# Substitutions in a minibinder against an SRPBCC family protein

The target is an SRPBCC family protein from Actinomycetes.

Target sequence: MGDVHAESTVRIERPADEVIAVLRNISEQSQWWPGQYRSEPLETDDQGRVIRALIGNDVKVARDDFEVAYTHGPGTTGYTWELAAPSRVQRTQSGAWTVRPDGDEACEVTLAITIDSSLPLPGFLLRKALRDTVGGATNGLRARCEG

Starting binder sequence: NPEDSFDVDEDDPDYEGLMAELRSISNRGGARFFKEVKENGLSEEEQDRLLDKLLPELRRKWRKKVREFKEMKAAQ

In silico complex, binder last:
């Protein structure tokens, strides 16, 4: 019951295949995800998709380094992740990128993140920080894809 | 930067005191925010801009307390 949740949806004027390829490139995620200073693949599956990574984010109140485990969906549908172990400021985290094709030249992309934070913040401040994070990330993804 | 990461020993006997201080800072900031919203009738946009200033202020105050805590422990 201490979880906070935020979502953001953007339309990207690129085919879903191109967008999912950017999303799967975890090693470059810090280049377009605002405030992310580390995105290091730790493990890949037999298809070459990243399933574990070390992430470093500078959220407005703190920096956090944490490991996530990814579960990839079929085709271009996206992927989910969960925090592999508690970090300094997160007890749990789950997230999802969902890609919905809109014809051959565009898609709608949603980022959803739920966290249970150990930060000594009131929930409304934590929700504000999370909303900014997901909105920044979806705008960053769109900018990366559309150049 | 260790101060930004809250790299503090959670088993330290003074840890809970530090967390309580950080929580108090956050609660006072939140109370001030709600008071300003109510007294000045702030729009959602004005509230959002106020929150954009508040979060870095809390971070600065938290970093100061964490730094003081680490300095105290290093001197032991």
């Amino acid at each position: 019951m201490g979880d906070v949740h935020a979502e953001s949806t953007v339309r990207i004027e690129r085919p879903a295949d191109e967008v999912i390829a950017v999303l799967r490139n975890i090693s470059e995620q810090s280049q377009w995800w605002p405030g992310q200073y580390r995105s290091e693949p730790l493990e890949t599956d037999d298809q070459g998709r990243v399933i574990r990574a070390l992430i470093g984010n500078d959220v407005k109140v703190a920096r956090d380094d944490f490991e996530v485990a990814y579960t990839h969906g079929p085709g271009t549908t996206g992927y989910t992740w969960e925090l592999a172990a508690p970090s300094r400021v997160q007890r749990t985290q789950s997230g999802a990128w969902t890609v919905r094709p809109d014809g051959d030249e565009a898609c709608e992309v949603t980022l959803a993140i739920t966290i249970d934070s150990s930060l000594p913040l009131p929930g409304f401040l934590l929700r504000k920080a999370l909303r900014d994070t997901v909105g920044g990330a979806t705008n960053g993804l769109r900018a990366r894809c559309e150049g | 930067n260790p101060e930004d990461s809250f790299d503090v020993d959670e088993d330290d006997p003074d840890y809970e005191g530090l967390m309580a201080e950080l929580r108090s800072i956050s609660n006072r900031g939140g109370a001030r925010f709600f008071k300003e919203v109510k007294e000045n009738g702030l729009s959602e946009e004005e509230q959002d801009r106020l929150l954009d200033k508040l979060l870095p202020e809390l971070r600065r105050k938290w970093r100061k307390k964490v730094r003081e805590f680490k300095e105290m422990k290093a001197a032991q």

All structures and effects described here are predictions from a structural model, plausible but unverified by measurement.

## Aspartate 52 to valine, tryptophan 62 to tyrosine

This pair of binder substitutions is of interest because it is predicted to impair binding severely relative to the starting sequence, which is the initial reference. In the reference, binder Asp52 forms salt bridges with target Lys60 and Lys128, while Trp62, also in the binder's second helix, rests against target Val61, Leu119, Pro120 and Leu121. The new design cannot be placed reliably on the target. Either the lost charge or the smaller, more polar ring could be responsible.

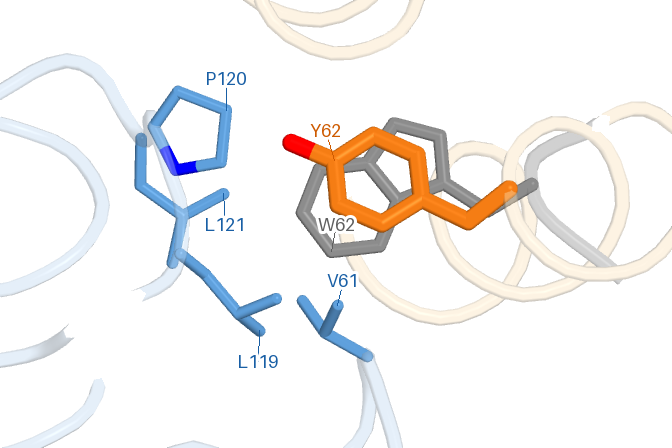
Tryptophan 62 to tyrosine, with the old side chain in gray, the new one in orange, and target Val61, Leu119, Pro120 and Leu121 in blue. These views use one predicted model apiece and draw its polar contacts as dashes; only those that persist from model to model count as bonds in the text.

## Aspartate 4 to asparagine, tryptophan 62 to isoleucine

The computed effect of these substitutions is much lower affinity. Asp4, in the binder's N-terminal loop, makes a backbone-to-backbone hydrogen bond with target Arg63, which asparagine could in principle retain. Isoleucine probably cannot span the hydrophobic patch covered by binder Trp62, but no dependable complex is available to confirm this.

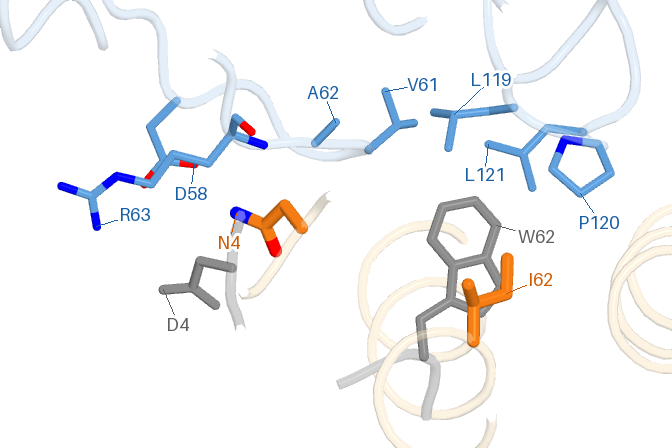
Tryptophan 62 to isoleucine and aspartate 4 to asparagine, near target Val61, Arg63 and Leu119 to Leu121.

## Arginine 23 to histidine, arginine 59 to asparagine

If these substitutions are made, binding is likely to be far poorer. Binder Arg23, in the first helix, lies against target Pro120. Binder Arg59, in the second, pairs with target Asp58 and hydrogen-bonds to the backbone of target Val59 and Lys60. The shorter replacements may lack the necessary reach and charge, although their placement is unresolved.

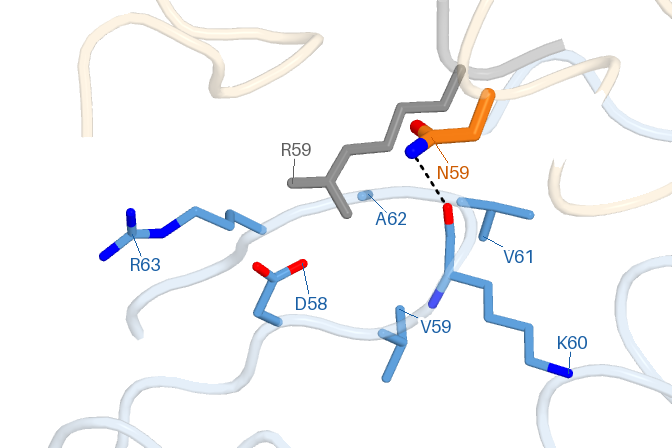
Arginine 59 to asparagine beside target residues Asp58 to Arg63.

## Leucine 22 to aspartate, phenylalanine 34 to tyrosine

If we introduce this pair, we expect much looser binding. In the binder's first helix, Leu22 contacts target Pro120 and Phe34 contacts target Phe124. No reliable bound arrangement emerges for the design. Both substitutions add polarity at nonpolar contacts, where shedding water from a carboxylate or hydroxyl is plausibly costly.

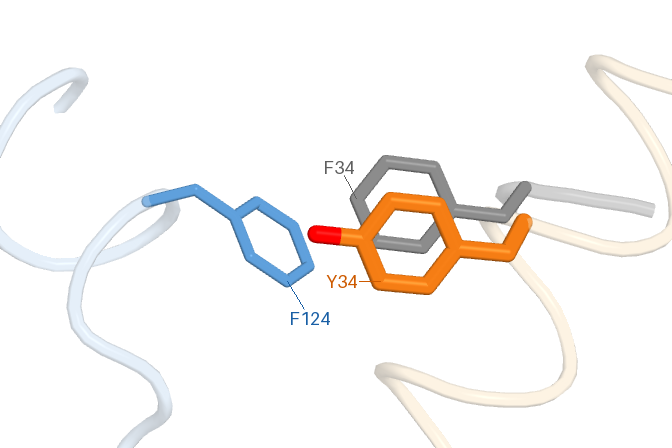
Phenylalanine 34 to tyrosine beside target Phe124.

## Phenylalanine 6 to glutamate, tryptophan 62 to phenylalanine

This combination merits attention because it impairs modelled binding. Binder loop residue Phe6 sits against target Val89 and Leu119, whereas glutamate only grazes target Val61 and Ala62. Binder Phe62 keeps target Pro120 and Leu121 but gives up Val61 and Leu119. The loop also loses backbone hydrogen bonds to target Arg63 and Arg88, suggesting that reduced hydrophobic packing unsettles nearby polar contacts.

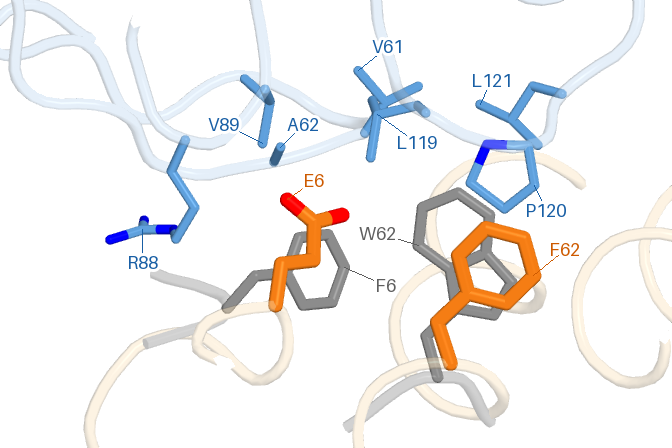
Tryptophan 62 to phenylalanine and phenylalanine 6 to glutamate, near target Val61, Ala62, Val89 and Leu119 to Leu121.

## Leucine 22 to methionine, leucine 58 to arginine

Together these substitutions sharply lower predicted affinity. Binder Leu58 lies at the fringe of target Leu121 and Leu125, a nonpolar setting that probably suits arginine poorly. Methionine also puts a more flexible chain where binder Leu22 meets target Pro120. The complex is too uncertain to separate these effects.

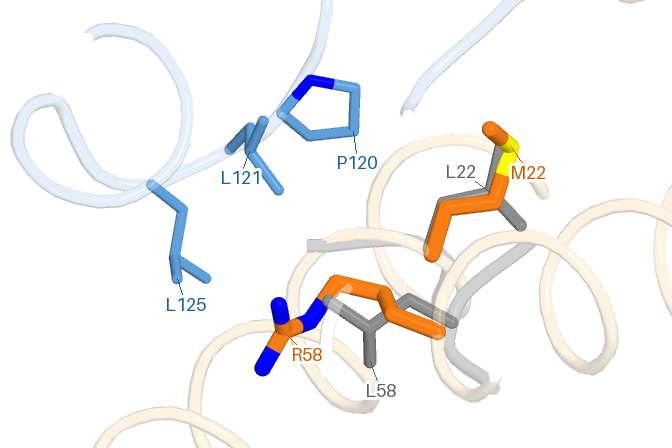
Leucine 58 to arginine and leucine 22 to methionine, with target Pro120, Leu121 and Leu125.

## Phenylalanine 6 to tyrosine, glutamate 10 to glutamine

With these substitutions, binding is likely to be comparable, and the reference is retained. Binder Tyr6 leaves target Val89 and Leu119 to contact target Ala62 and hydrogen-bond to the backbone of Val61. Binder Gln10 gives up the glutamate's salt bridge with target Arg88, while binder Asp7 gains packing against that arginine. The gains and losses may cancel.

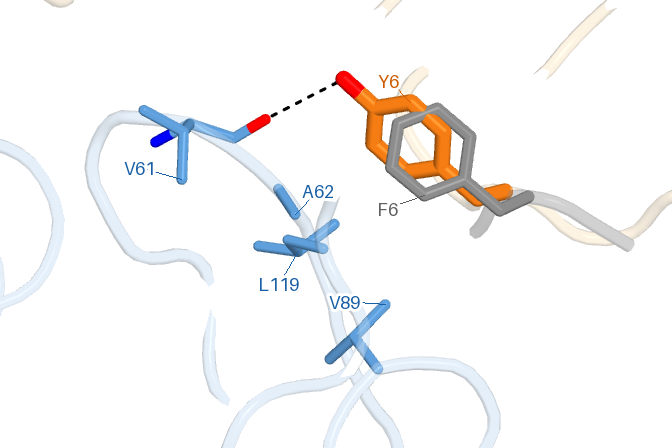
Phenylalanine 6 to tyrosine, with target Val61, Ala62, Val89 and Leu119.

## Aspartate 4 to leucine, arginine 23 to glutamine

Introducing this pair gives much looser binding in the model. Binder Gln23 still meets target Pro120, but binder Leu4 loses the backbone pairing with target Arg63 and only brushes Val61. The links from binder Val8 and Glu10 to target Arg88 also disappear, as does the salt bridge from binder Asp52 to target Lys128. A displaced N-terminal loop may account for part of the decline.

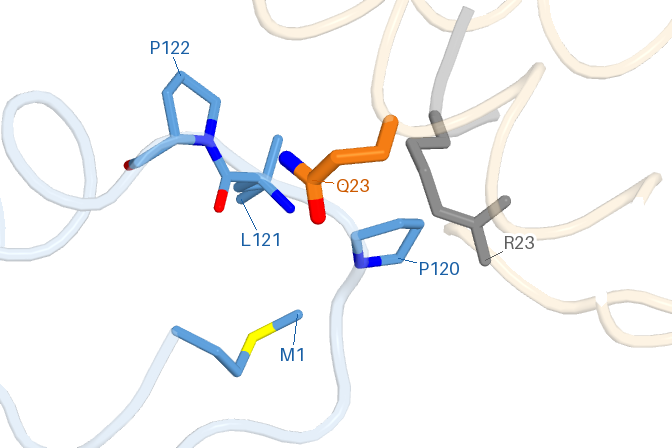
Arginine 23 to glutamine near target Pro120, Leu121 and Pro122.

## Phenylalanine 6 to tyrosine, leucine 55 to tryptophan

This pair is of interest because it is predicted to improve binding. In the second helix, binder Trp55 keeps the leucine's contacts with target Lys60, Val61, Leu125 and Ala129 and extends to Leu121. Binder Tyr6 now lies against target Ala62, Arg88, Val89, Leu119 and Pro120. Broader aromatic packing appears to outweigh the loss of the salt bridges made by binder Glu10 and Asp52, though neither substitution is tested alone. The design becomes the reference, carrying both forward.

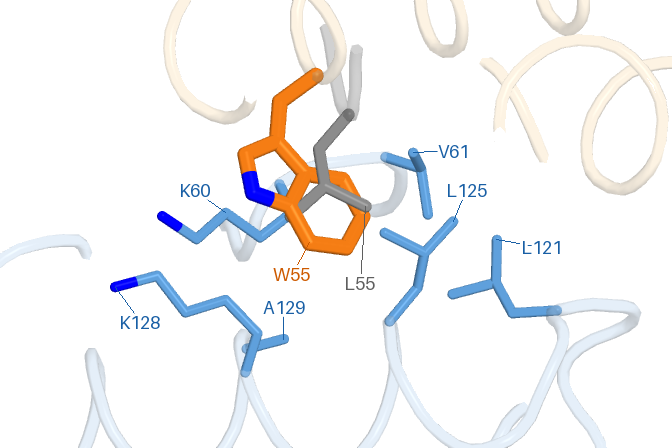
Leucine 55 to tryptophan among target Lys60, Val61, Leu121, Leu125, Lys128 and Ala129.

## Arginine 23 to valine, arginine 59 to alanine

The computed effect here is a large drop in affinity. In the new reference, binder Arg23 hydrogen-bonds to the backbone of target Leu121, and binder Arg59 engages target Asp58 and the Lys60 backbone. Valine and alanine side chains can do none of this, which may explain why no convincing complex is found.

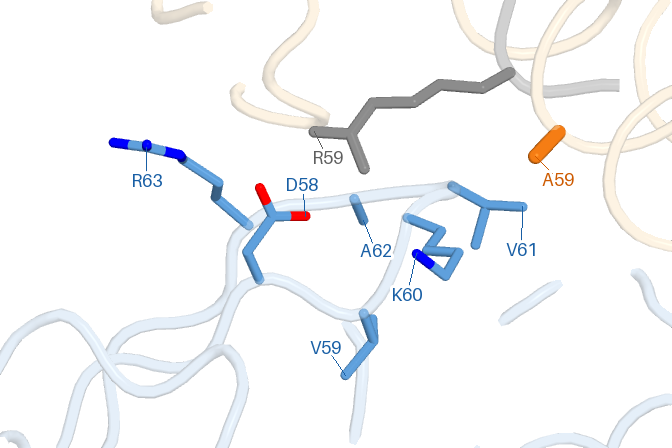
Arginine 59 to alanine beside target residues Asp58 to Arg63.

## Serine 5 to glutamate, tryptophan 62 to phenylalanine

If both substitutions are made, binding is likely to be poorer. Binder Ser5 hydrogen-bonds to the backbone of target Val61, whereas glutamate merely skims that region. Binder Phe62 again fails to reach target Leu119, consistent with this patch favoring the larger indole ring.

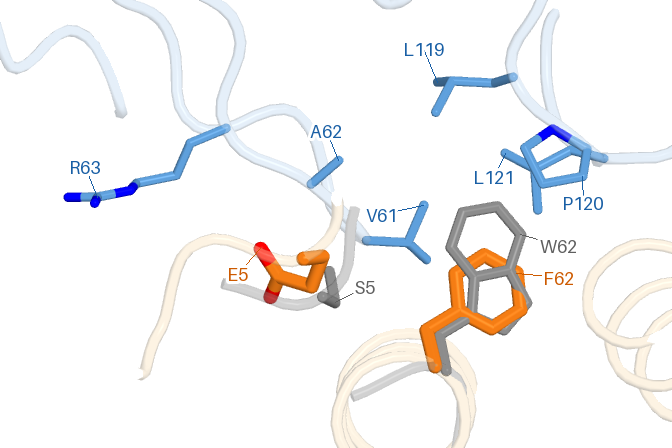
Tryptophan 62 to phenylalanine and serine 5 to glutamate, with target Val61 to Arg63 and Leu119 to Leu121.

## Methionine 19 to phenylalanine, serine 26 to methionine

If we introduce these first-helix substitutions, we expect far looser binding. Binder residue 19 contacts target Pro120 in either form. Binder Met26 gains contact with target Pro122 and Leu125 but sacrifices the serine's hydrogen bond to the target Pro120 backbone. Binder Leu54, Trp55 and Arg59 each lose packing, so the added bulk may push the second helix away.

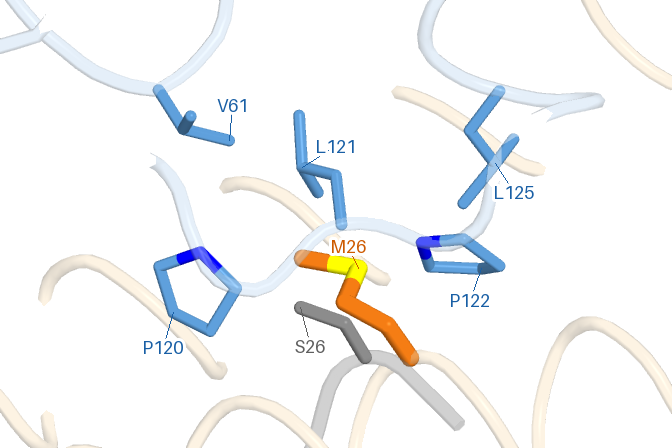
Serine 26 to methionine, with target Val61, Pro120, Leu121, Pro122 and Leu125.

## Asparagine 27 to leucine, arginine 59 to glutamine

This combination merits attention because it greatly impairs predicted binding. Binder Asn27 has only marginal contact with target Pro122, whereas binder Arg59 forms a salt bridge with target Asp58 that neutral glutamine cannot reproduce. The bound geometry is uncertain, as with asparagine or alanine at position 59. This pattern implicates the arginine, although another substitution accompanies its loss each time.

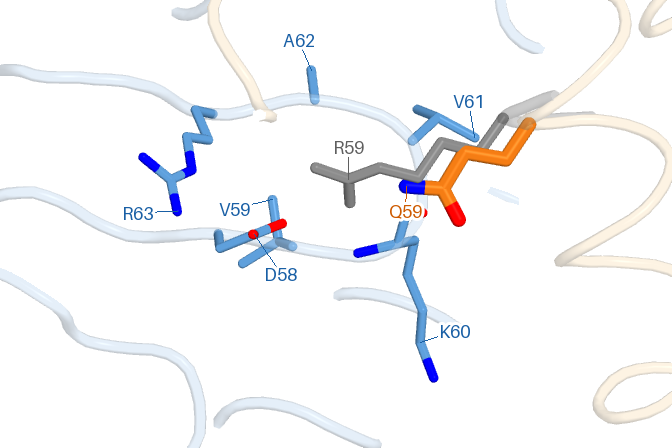
Arginine 59 to glutamine, overlaid on the reference pose, with target Asp58 to Arg63.

## Tyrosine 6 to methionine, aspartate 9 to serine

Together these loop substitutions lower modelled affinity. Binder Met6 retains target Ala62 and Val89 but loses Arg88, Leu119 and Pro120. Binder residue 9 has no persistent target contact in either form. Loss of the broad ring is the simpler explanation, though serine could also alter the loop's shape.

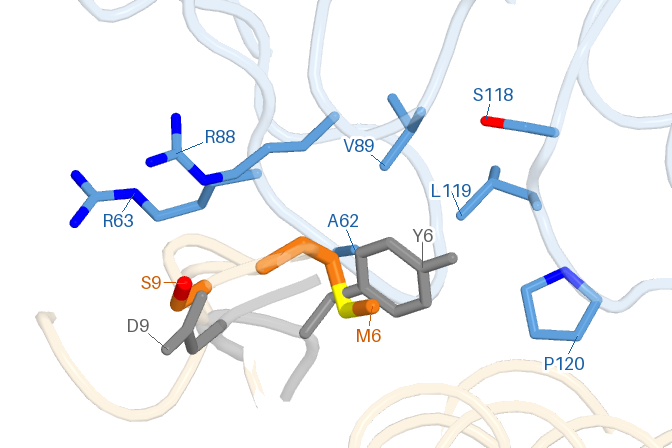
Tyrosine 6 to methionine and aspartate 9 to serine, near target Ala62, Arg88, Val89, Leu119 and Pro120.

## Glutamate 10 to lysine, asparagine 27 to aspartate

With these substitutions, binding is likely to be better. Binder Glu10 scarcely reaches target Arg88 in the reference, whereas lysine lies along it and hydrogen-bonds to its backbone. The long, flexible chain may allow this despite the like charges. Binder residue 27 stays at the edge of target Pro122, and its contribution cannot be separated. Target Leu121 gains packing from binder Arg23 and loses it from binder Trp55. Both substitutions pass into the new reference.

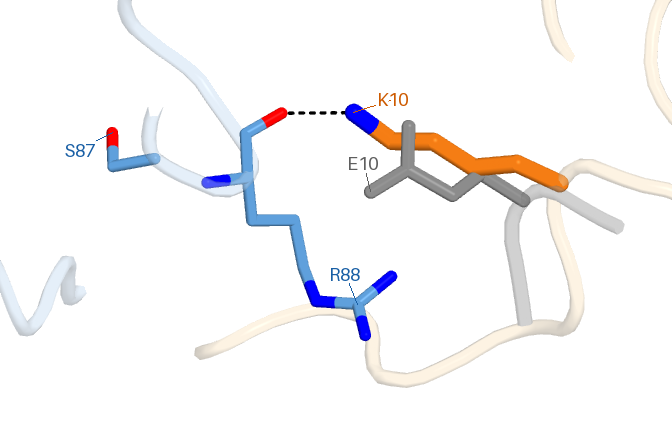
Glutamate 10 to lysine beside target Ser87 and Arg88.

## Valine 8 to glutamine, leucine 58 to tryptophan

Introducing this pair is predicted to loosen binding greatly. Binder Val8 hydrogen-bonds to target Arg88 through its backbone, and binder Leu58 only lightly touches target Val61, Leu121 and Leu125. Without a trustworthy complex, contacts do not explain the result. Tryptophan, like arginine earlier, may be too large for position 58.

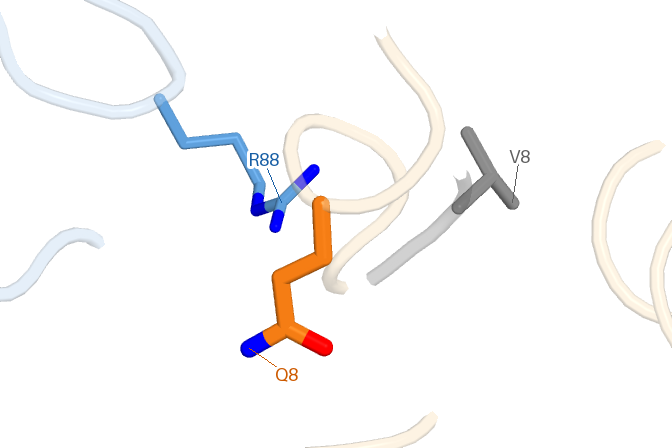
Valine 8 to glutamine, overlaid on the reference pose, with target Arg88.

## Tryptophan 55 to phenylalanine, valine 66 to isoleucine

This pair is of interest because it leaves predicted binding about the same. Binder Phe55 keeps target Lys60, Val61, Leu125 and Lys128 but loses Ala129. A restored salt bridge between binder Asp52 and target Lys128 may compensate. Binder residue 66 makes no lasting target contact before or after, and the reference stands.

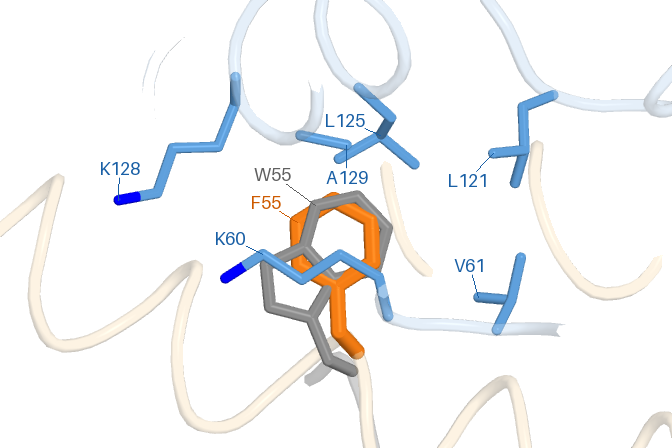
Tryptophan 55 to phenylalanine among target Lys60, Val61, Leu125, Lys128 and Ala129.

## Tryptophan 55 to phenylalanine, methionine 72 to arginine

These substitutions keep computed affinity essentially unchanged. Binder Phe55 contacts target Lys60, Leu125 and Lys128 but no longer Val61 or Ala129, and binder residue 72 remains outside the interface. Binder Asp52 again pairs with target Lys128, while binder Asp4 loses its backbone bond to target Arg63. The smaller ring appears tolerated, but neither substitution is adopted.

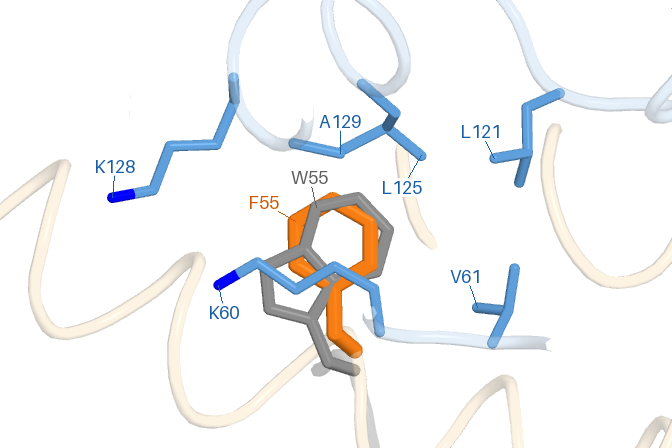
Tryptophan 55 to phenylalanine, with target Lys60, Val61, Leu121, Leu125, Lys128 and Ala129.

## Final design and target preferences

The best design overall combines phenylalanine 6 to tyrosine, glutamate 10 to lysine, asparagine 27 to aspartate and leucine 55 to tryptophan. It is predicted to bind better than the starting binder, and its interface is modelled with confidence.

Final binder sequence: NPEDSYDVDKDDPDYEGLMAELRSISDRGGARFFKEVKENGLSEEEQDRLLDKLWPELRRKWRKKVREFKEMKAAQ

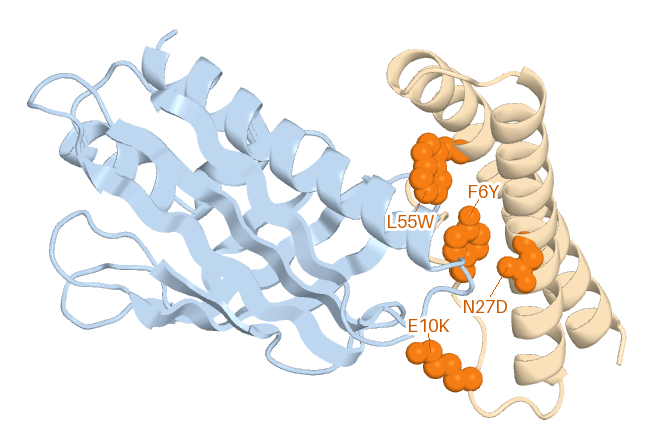
The final complex, with the target in pale blue, the binder in pale orange and the substituted side chains as orange spheres.

The predictions favor broad hydrophobic coverage of target Val61 and the stretch from Leu119 to Leu125, although paired substitutions make each positional preference an inference. On the binder, this means tryptophan at 62 and an aromatic ring at 55, either tryptophan or phenylalanine. Binder Leu22 covers target Pro120, binder Phe33 and Phe34 meet target Phe124, and binder Leu54 rests on target Leu125.

Around this core, the favored polar contacts often involve the target backbone. Binder Arg59 reaches target Asp58 and the Lys60 backbone, the small binder Ser26 bonds to the backbone of target Pro120, and binder Asp48 pairs with target Lys128. In the binder loop, the predictions favor an aromatic residue at 6, Asp4 against target Arg63, and Asp7, Val8 and Lys10 around target Arg88.

Designs fare worse in the model when they shrink binder Trp62, replace Arg23 or Arg59, enlarge Ser26 or Leu58, remove the ring at position 6, or add polarity at positions 22 and 34. The salt bridges from binder Glu10 and Asp52 appear expendable when packing and backbone hydrogen bonds are preserved.